Student: The target is inositol monophosphatase from Sphingomonas.

Target sequence: MSQLLHLVFGGRVKDPMGLDFVDPSNLDVVGIFPDYASAEKAWRGAAQRTVDDAEMKYVVVHLHRLMEPTL

Starting binder: MSEKVKKVLSILEIIIVALRKAASQLEEELEEIEEEEEEEEESEEEKTIRRMLRQVRRIIRYLERIYRRVRRSGNASPYEEQIEEMFEEV

Predicted structure:
């Protein structure tokens, strides 16, 4: 029984083109969302609130792709 | 250890840490709801949160298994595409 779960989190990164977070123990976990629309809205909100901090990066992780290798 | 293996292990660790924090947030939310209701029957909200928490815990265990396999074998190739696809939908 799988859900289409999306994780949204962010944190300070060493390289804006990568996922090398400076402090993995201090990530800003926005939440887990049941659909892409909710996750995207949360992602955009977090990115907007930190728009003037170029070192902060937020990502959407599609958890359902791990849980649902095939339909 | 190759750079690809190190990168895959680093990404897995970040996701696992983030998921553990998310699970803790869900656990706290669930505790607040149970405290307010304190009845024998679960609400629909409680059922939804428990279902999400169960799925998050499954994912954590799965990622931890992948982490151990990649670290032990030194081979990340079976998982590279899957991990990259998780992030590229934005």
């Amino acid at each position: 029984m799988s859900q289409l779960l999306h994780l949204v989190f962010g944190g300070r990164v060493k390289d804006p083109m990568g996922l090398d977070f400076v402090d993995p123990s201090n990530l800003d976990v926005v939440g887990i969302f049941p659909d892409y629309a909710s996750a995207e809205k949360a992602w955009r909100g977090a990115a907007q609130r930190t728009v003037d901090d170029a070192e902060m990066k937020y990502v959407v992780v599609h958890l359902h792709r791990l849980m649902e290798p095939t339909l | 250890m190759s750079e690809k293996v190190k990168k895959v292990l680093s990404i897995l660790e970040i996701i696992i840490v983030a998921l553990r924090k998310a699970a803790s947030q869900l656990e706290e939310e669930l505790e607040e709801i149970e405290e307010e209701e304190e009845e024998e029957e679960e609400s629909e909200e409680e059922k939804t949160i428990r279902r999400m928490l169960r799925q998050v815990r499954r994912i954590i265990r799965y990622l931890e298994r992948i982490y151990r396999r990649v670290r032990r074998s030194g081979n990340a190739s079976p998982y590279e595409e899957q991990i990259e696809e998780m992030f590229e939908e934005v």

All the structures and binding effects we discuss are computed predictions, with no laboratory measurement behind them.

My claim for the first trial is that the binder mutation Ala18→Glu improves on the starting design. Agree or disagree?

Tutor: Disagree; it is predicted to bind far worse. Ala18, in the binder's first helix, rests against target Phe9. Glu also reaches target Leu27 and Val29, but binder Lys21 loses its hydrogen bond to the Leu27 backbone. A larger, charged side chain probably fits poorly in this greasy spot. We keep the starting design.

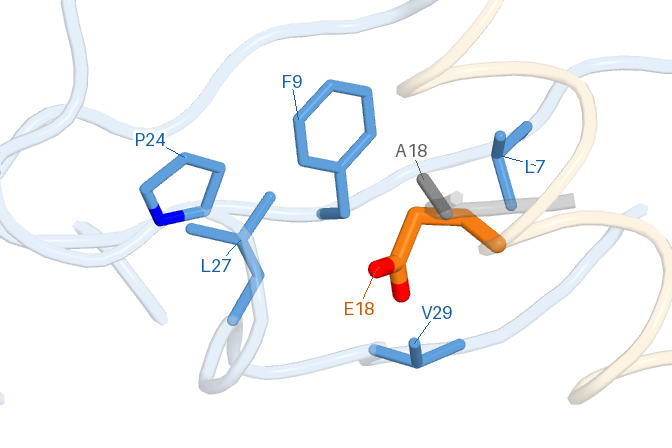
Ala18→Glu near target Phe9, Leu27 and Val29, with the old side chain gray, the new one orange and target residues blue. Throughout, dashed lines are the polar contacts of just the one model drawn; the text counts only contacts that most of the models share.

Student: Is binding worse or better with Lys21→Ala plus Val56→Ala?

Tutor: Neither; the prediction hardly changes. Ala21 still meets target Val29 but gives up the hydrogen bond to Leu27, while Ala56, in the second helix, only grazes target Ile32. Binder Leu26 now touches Ile32, which may compensate. Neither mutation is kept.

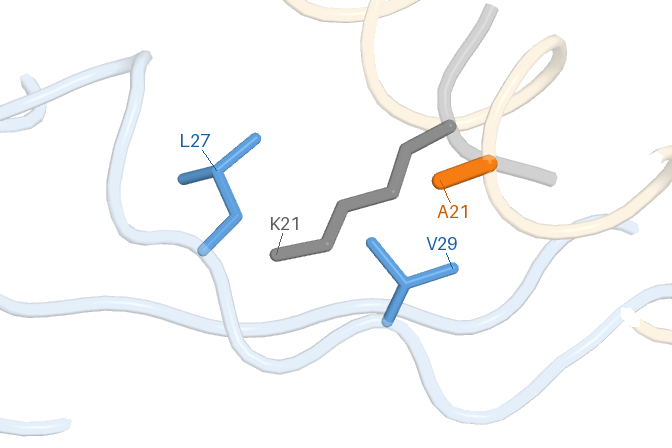
Lys21→Ala beside target Leu27 and Val29.

Student: Does Glu85→Arg weaken or strengthen binding?

Tutor: It strengthens predicted binding. Position 85, in the third helix, keeps its backbone hydrogen bond to target Arg65. The new side chain also lies along Arg65 and forms a salt bridge with target Glu68. Replacing a negative charge near that glutamate plausibly helps. This becomes the best design so far.

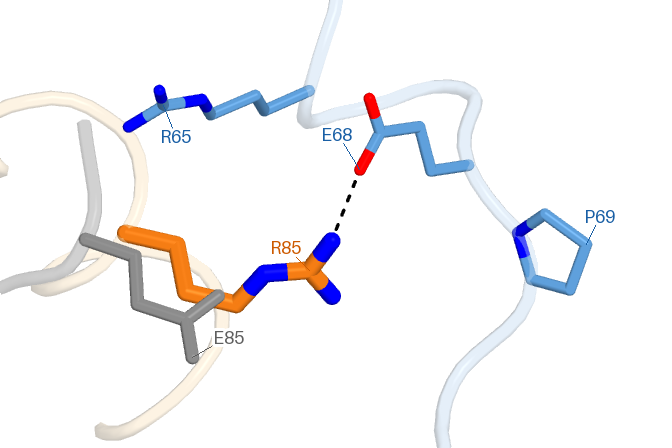
Glu85→Arg with target Arg65, Glu68 and Pro69.

Student: Can you tell me whether Ile59→Ala damages the interface?

Tutor: Yes, binding is expected to suffer. Ile59, in the second helix, sits against target Leu63; alanine touches target Met67 instead. So short a side chain probably leaves this hydrophobic patch underfilled. Ile59 stays.

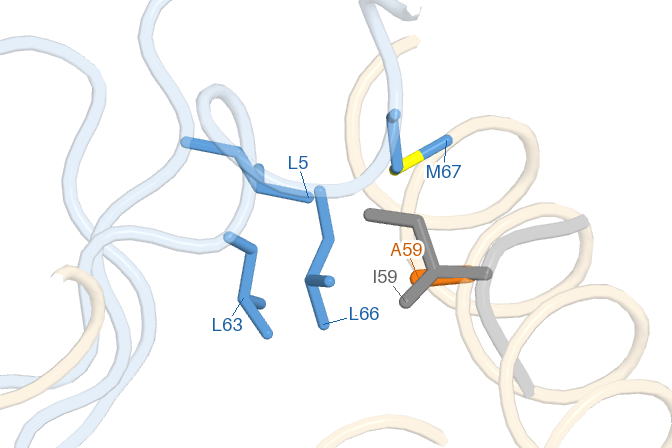
Ile59→Ala near target Leu63, Leu66 and Met67.

Student: Choose one label for Val17→Ile, Gln25→Met and Arg51→Met together: beneficial, detrimental or neutral.

Tutor: Neutral, in the predictions. Ile17 makes firmer contact with target Pro24 and Leu27, and Met51 with target Gln3. Met25 stays against target Val29, but cannot make glutamine's hydrogen bond to that backbone. Gains and losses may cancel, and the set is not adopted.

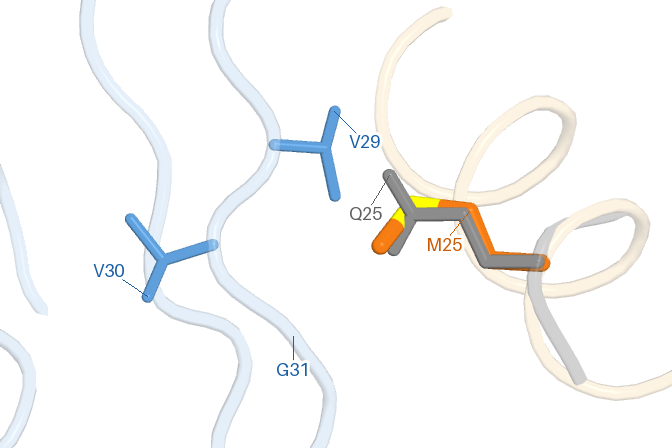
Gln25→Met alongside target Val29, Val30 and Gly31.

Student: I claim Val90→Ile gives a better binder than the best design so far. Do you agree?

Tutor: I disagree; the two are predicted to be about equal. Either side chain at the binder's last position leans on target Tyr36, and the extra carbon seems to add little. Val90 remains.

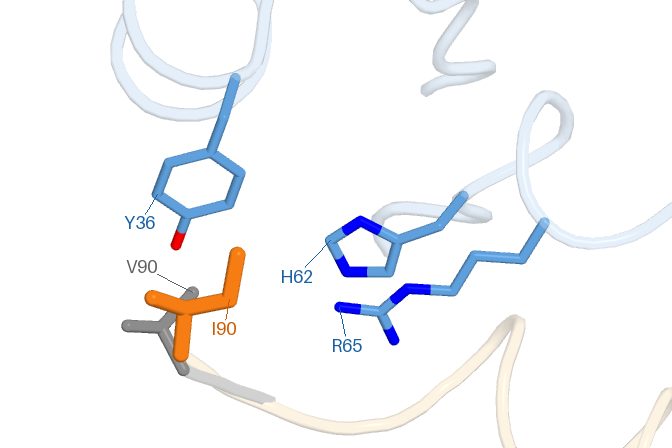
Val90→Ile with target Tyr36, His62 and Arg65.

Student: Is binding better or worse with Glu46→Val?

Tutor: Neither; computed binding is essentially unchanged. This second-helix position has no lasting contact with the target as either residue, which probably explains the indifference. We leave it as Glu.

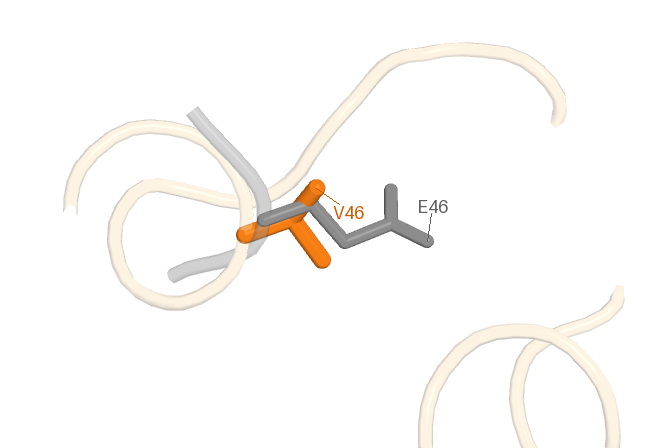
Glu46→Val, with no target residue near enough to show.

Student: Does Val56→Phe strengthen or weaken binding?

Tutor: It weakens predicted binding greatly. Phe meets target Ile32 just as Val does, but binder Gln25 loses its hold on target Val29, hydrogen bond included. Since alanine was tolerated here in a pair, the likely trouble is bulk, with the ring pushing the neighboring helix off the target's strand. Val56 stays.

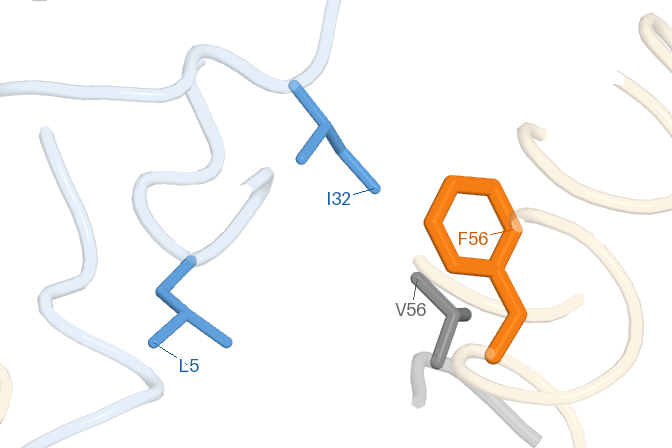
Val56→Phe next to target Leu5 and Ile32.

Student: Would Ile15→Leu with Gln55→Glu damage the interface?

Tutor: No, the pair is predicted to benefit binding. Ile15, in the first helix, has no stable target contact, whereas Leu reaches target Val61. Position 55 touches target Leu5 before and after. Binder Tyr62 also gains contact with target Met67, and binder Met86 with target His62. Better hydrophobic packing is a plausible reason, though the credit belongs to the pair. Both join the best design so far.

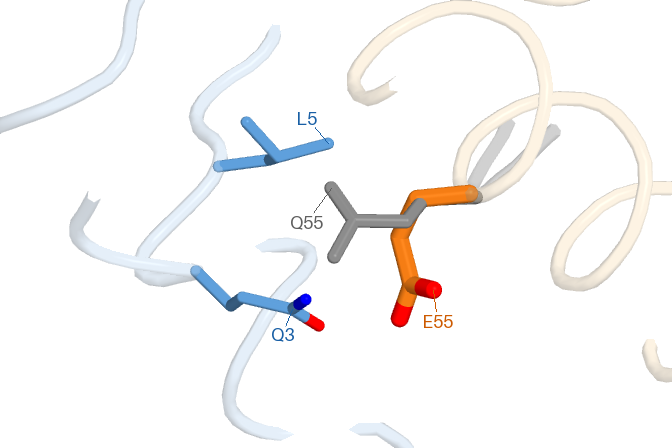
Gln55→Glu near target Gln3 and Leu5.

Student: Which label fits Ala18→Val with Phe87→Arg: beneficial, detrimental or neutral?

Tutor: Detrimental, and the predicted drop is large. Val18 touches target Leu7, Leu27 and Val29 as well as Phe9, which may amount to crowding. In the third helix, Phe87 lies against target Leu19 and Val61, while Arg only brushes Leu19. Swapping that oily ring for a charge could also be costly. Either could be responsible, and both are dropped.

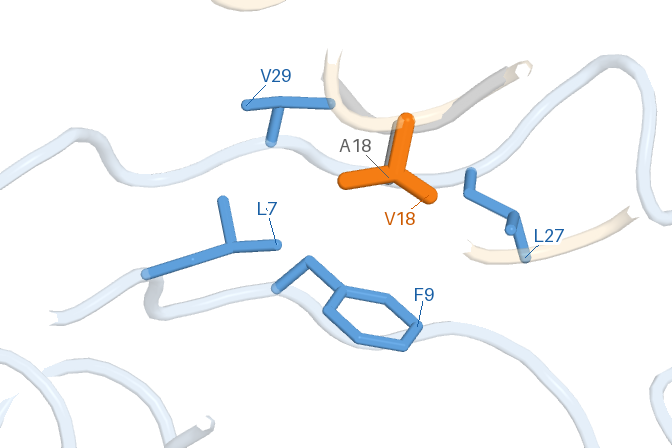
Ala18→Val among target Leu7, Phe9, Leu27 and Val29.

Student: Suppose I say that Val17→Pro, Ala18→Arg and Glu89→Asp together beat the best design so far. Agree or disagree?

Tutor: Disagree; modelled binding is far worse. Arg18 leaves target Phe9 for Leu27 and Val29, and hydrogen bonds to the target's Pro24 backbone. Binder Lys21 and Gln25 lose their hydrogen bonds to the target backbone, and binder Leu15 loses target Val61. Pro17 gives up valine's faint contacts and may distort the helix, while position 89 stays unengaged. The first helix seems dislodged, so none is kept.

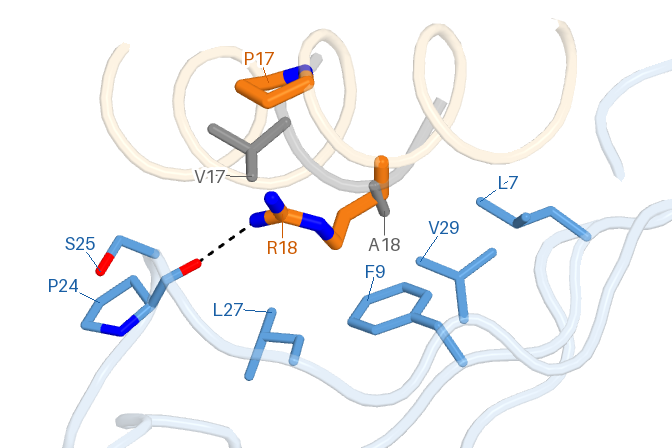
Ala18→Arg and Val17→Pro near target Phe9, Pro24, Leu27 and Val29.

Student: Is binding worse or better with Ala18→Trp, Gln25→Ile and Arg85→His?

Tutor: Much worse, as predicted. The binder has no reliable placement, so new contacts cannot be read. Trp may be too big for alanine's place by target Phe9, Ile25 cannot offer a side-chain hydrogen bond to target Val29, and His85 is less suited to pairing with target Glu68. These are only possibilities, and the set is discarded.

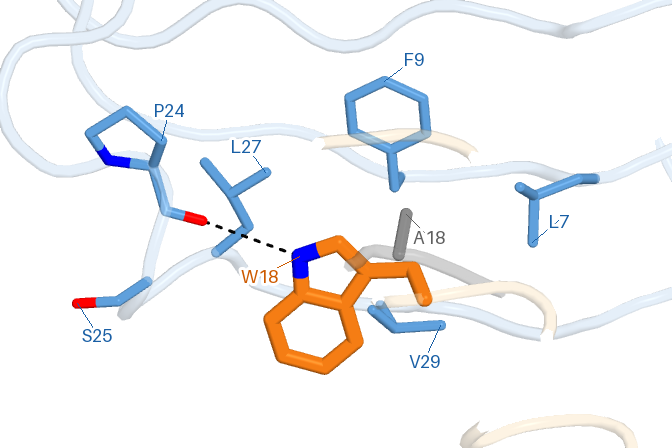
Ala18→Trp with target Leu7, Phe9, Leu27 and Val29.

Student: Do Ala18→Phe, Gln25→Ile and Met52→Leu weaken or strengthen binding?

Tutor: They sharply weaken predicted binding, again leaving the binder's position uncertain. Met52 ordinarily nestles against target Leu5 and Ile32, but we cannot see how Leu compares. Every larger residue tried at 18 has accompanied a steep drop, suggesting limited room, although only Glu was tried alone. We keep none of these.

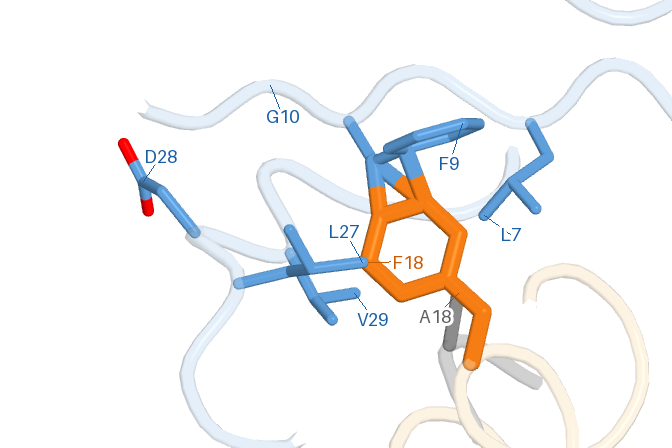
Ala18→Phe with target Leu7, Phe9, Leu27 and Val29.

Student: Can you say whether Ile59→Val harms the interface?

Tutor: Yes, predicted binding suffers. Isoleucine presses against target Leu63, but valine only skims Leu63, Leu66 and Met67, and binder Met86 loses some contact with target His62. Together with the alanine result, this suggests the patch needs isoleucine's full reach, so we retain it.

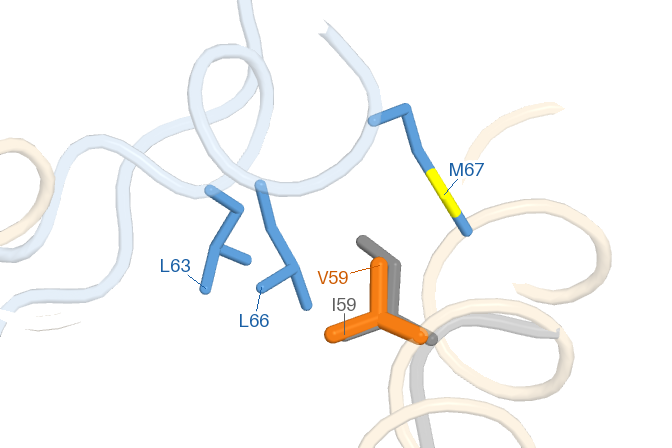
Ile59→Val facing target Leu63, Leu66 and Met67.

Student: Pick a label for Glu55→Gln with Arg85→Ile: beneficial, detrimental or neutral.

Tutor: Neutral, by prediction. Gln55 still meets target Leu5. Ile85 loses the salt bridge with target Glu68, but keeps the backbone hydrogen bond to Arg65 and rests against that residue. Binder Tyr62 gains a hydrogen bond to the target's Met67 backbone, perhaps compensating. So the salt bridge looks dispensable here, and Arg's earlier gain may partly reflect removing Glu85. We stay with Glu55 and Arg85.

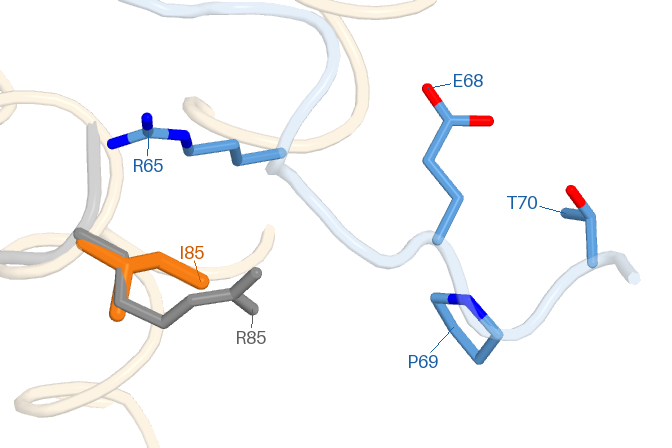
Arg85→Ile near target Arg65, Glu68 and Pro69.

Student: My next claim is that Glu88→Gly improves on the best design so far. Agree?

Tutor: No; they are expected to bind about equally. Glu88, in the binder's tail, hydrogen bonds through its backbone to target His62, whereas Gly is only loosely near His62 and Arg65. A new hydrogen bond from binder Arg85 to the target's Pro69 backbone may offset that. Glu88 remains.

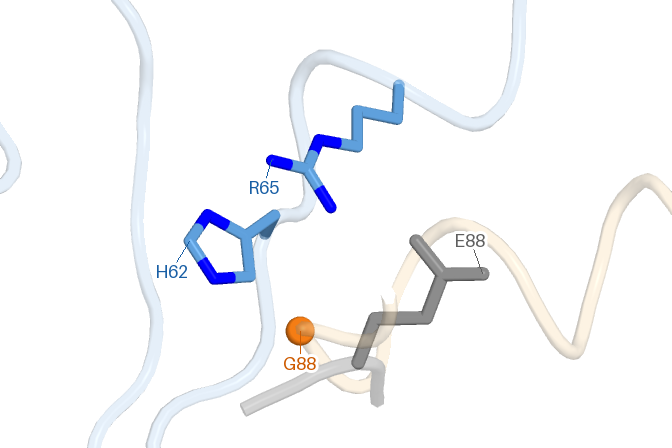
Glu88→Gly beside target His62 and Arg65.

Student: Is binding worse or better with Glu89→Gln?

Tutor: Neither; the prediction holds level. Glu89 has no consistent target contact, while Gln hydrogen bonds to the target's Val60 backbone. A bond from a mobile tail may be worth little, since it competes with water. It is not carried forward.

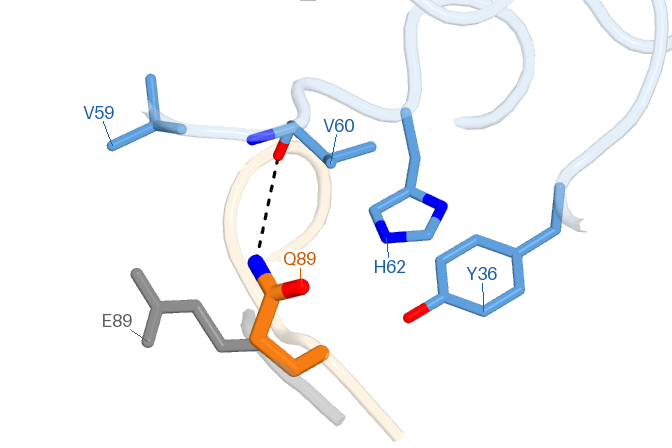
Glu89→Gln with target Tyr36, Val59, Val60 and His62.

Student: Do Val17→Ile, Ala22→Gly and Tyr62→Lys strengthen or weaken binding?

Tutor: They strengthen predicted binding. Lys62, in the second helix, keeps tyrosine's contacts with target Leu66 and Met67 and adds a hydrogen bond to the Leu66 backbone. Gly22 has less contact with target Ile32 than alanine had, and Ile17 only lightly meets target Pro24 and Leu27. Binder Ala18 gains target Leu7, and binder Met52 gains target Pro34, so the helices may settle closer. No single mutation can take the credit, and all are kept.

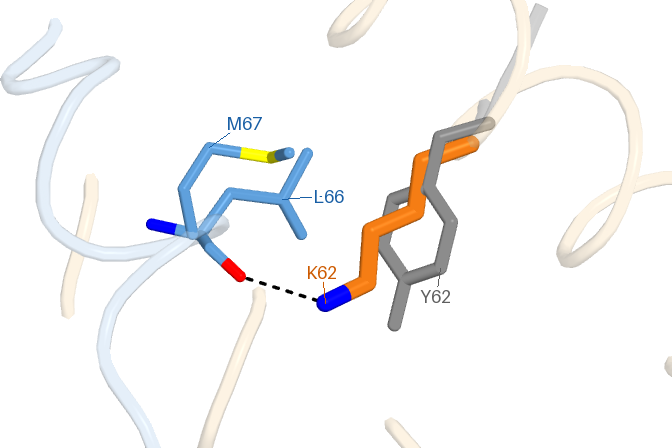
Tyr62→Lys against target Leu66 and Met67.

Student: Which design is best overall?

Tutor: That last one, which is predicted to bind far better than the start, with a confidently modelled interface. It carries Ile15→Leu, Val17→Ile, Ala22→Gly, Gln55→Glu, Tyr62→Lys and Glu85→Arg.

Final binder: MSEKVKKVLSILEILIIALRKGASQLEEELEEIEEEEEEEEESEEEKTIRRMLREVRRIIRKLERIYRRVRRSGNASPYEEQIERMFEEV

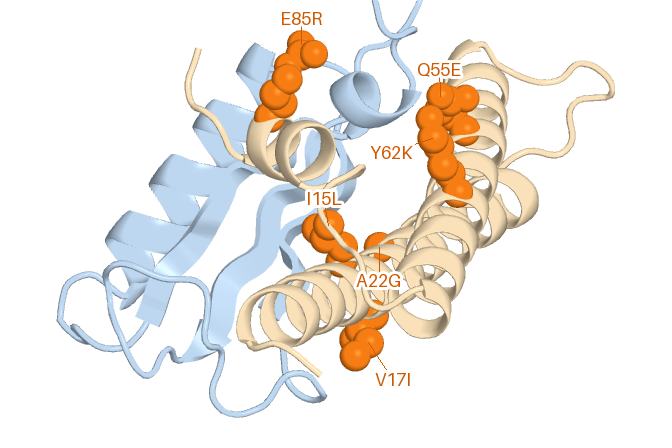
The final complex, with the target pale blue, the binder pale orange and side chains that differ from the start as orange spheres.

Student: What does this target want from a binder?

Tutor: The predictions favor a closely fitted hydrophobic surface. On the first helix, that means Ile14 and a small Ala18 against target Phe9, Leu15 against target Val61, and Leu19 against target Leu7 and Leu63. On the second, Met52 and a compact Val56 cover target Ile32, while full-length Ile59 reaches target Leu63 and Met67. On the third, Met86 and Phe87 supply hydrophobic contact around target Val61.

At the edges, they favor long polar side chains, with Lys21, Gln25 and Lys62 bonding to the target's backbone, and Arg rather than Glu at 85 near target Glu68, though not every such bond appears essential. Positions 46 and 88 to 90 tolerate the mutations tried. The predictions argue against bulk or charge at 18, a large ring at 56 and a shorter side chain at 59, and less certainly against proline at 17 or a charge at 87.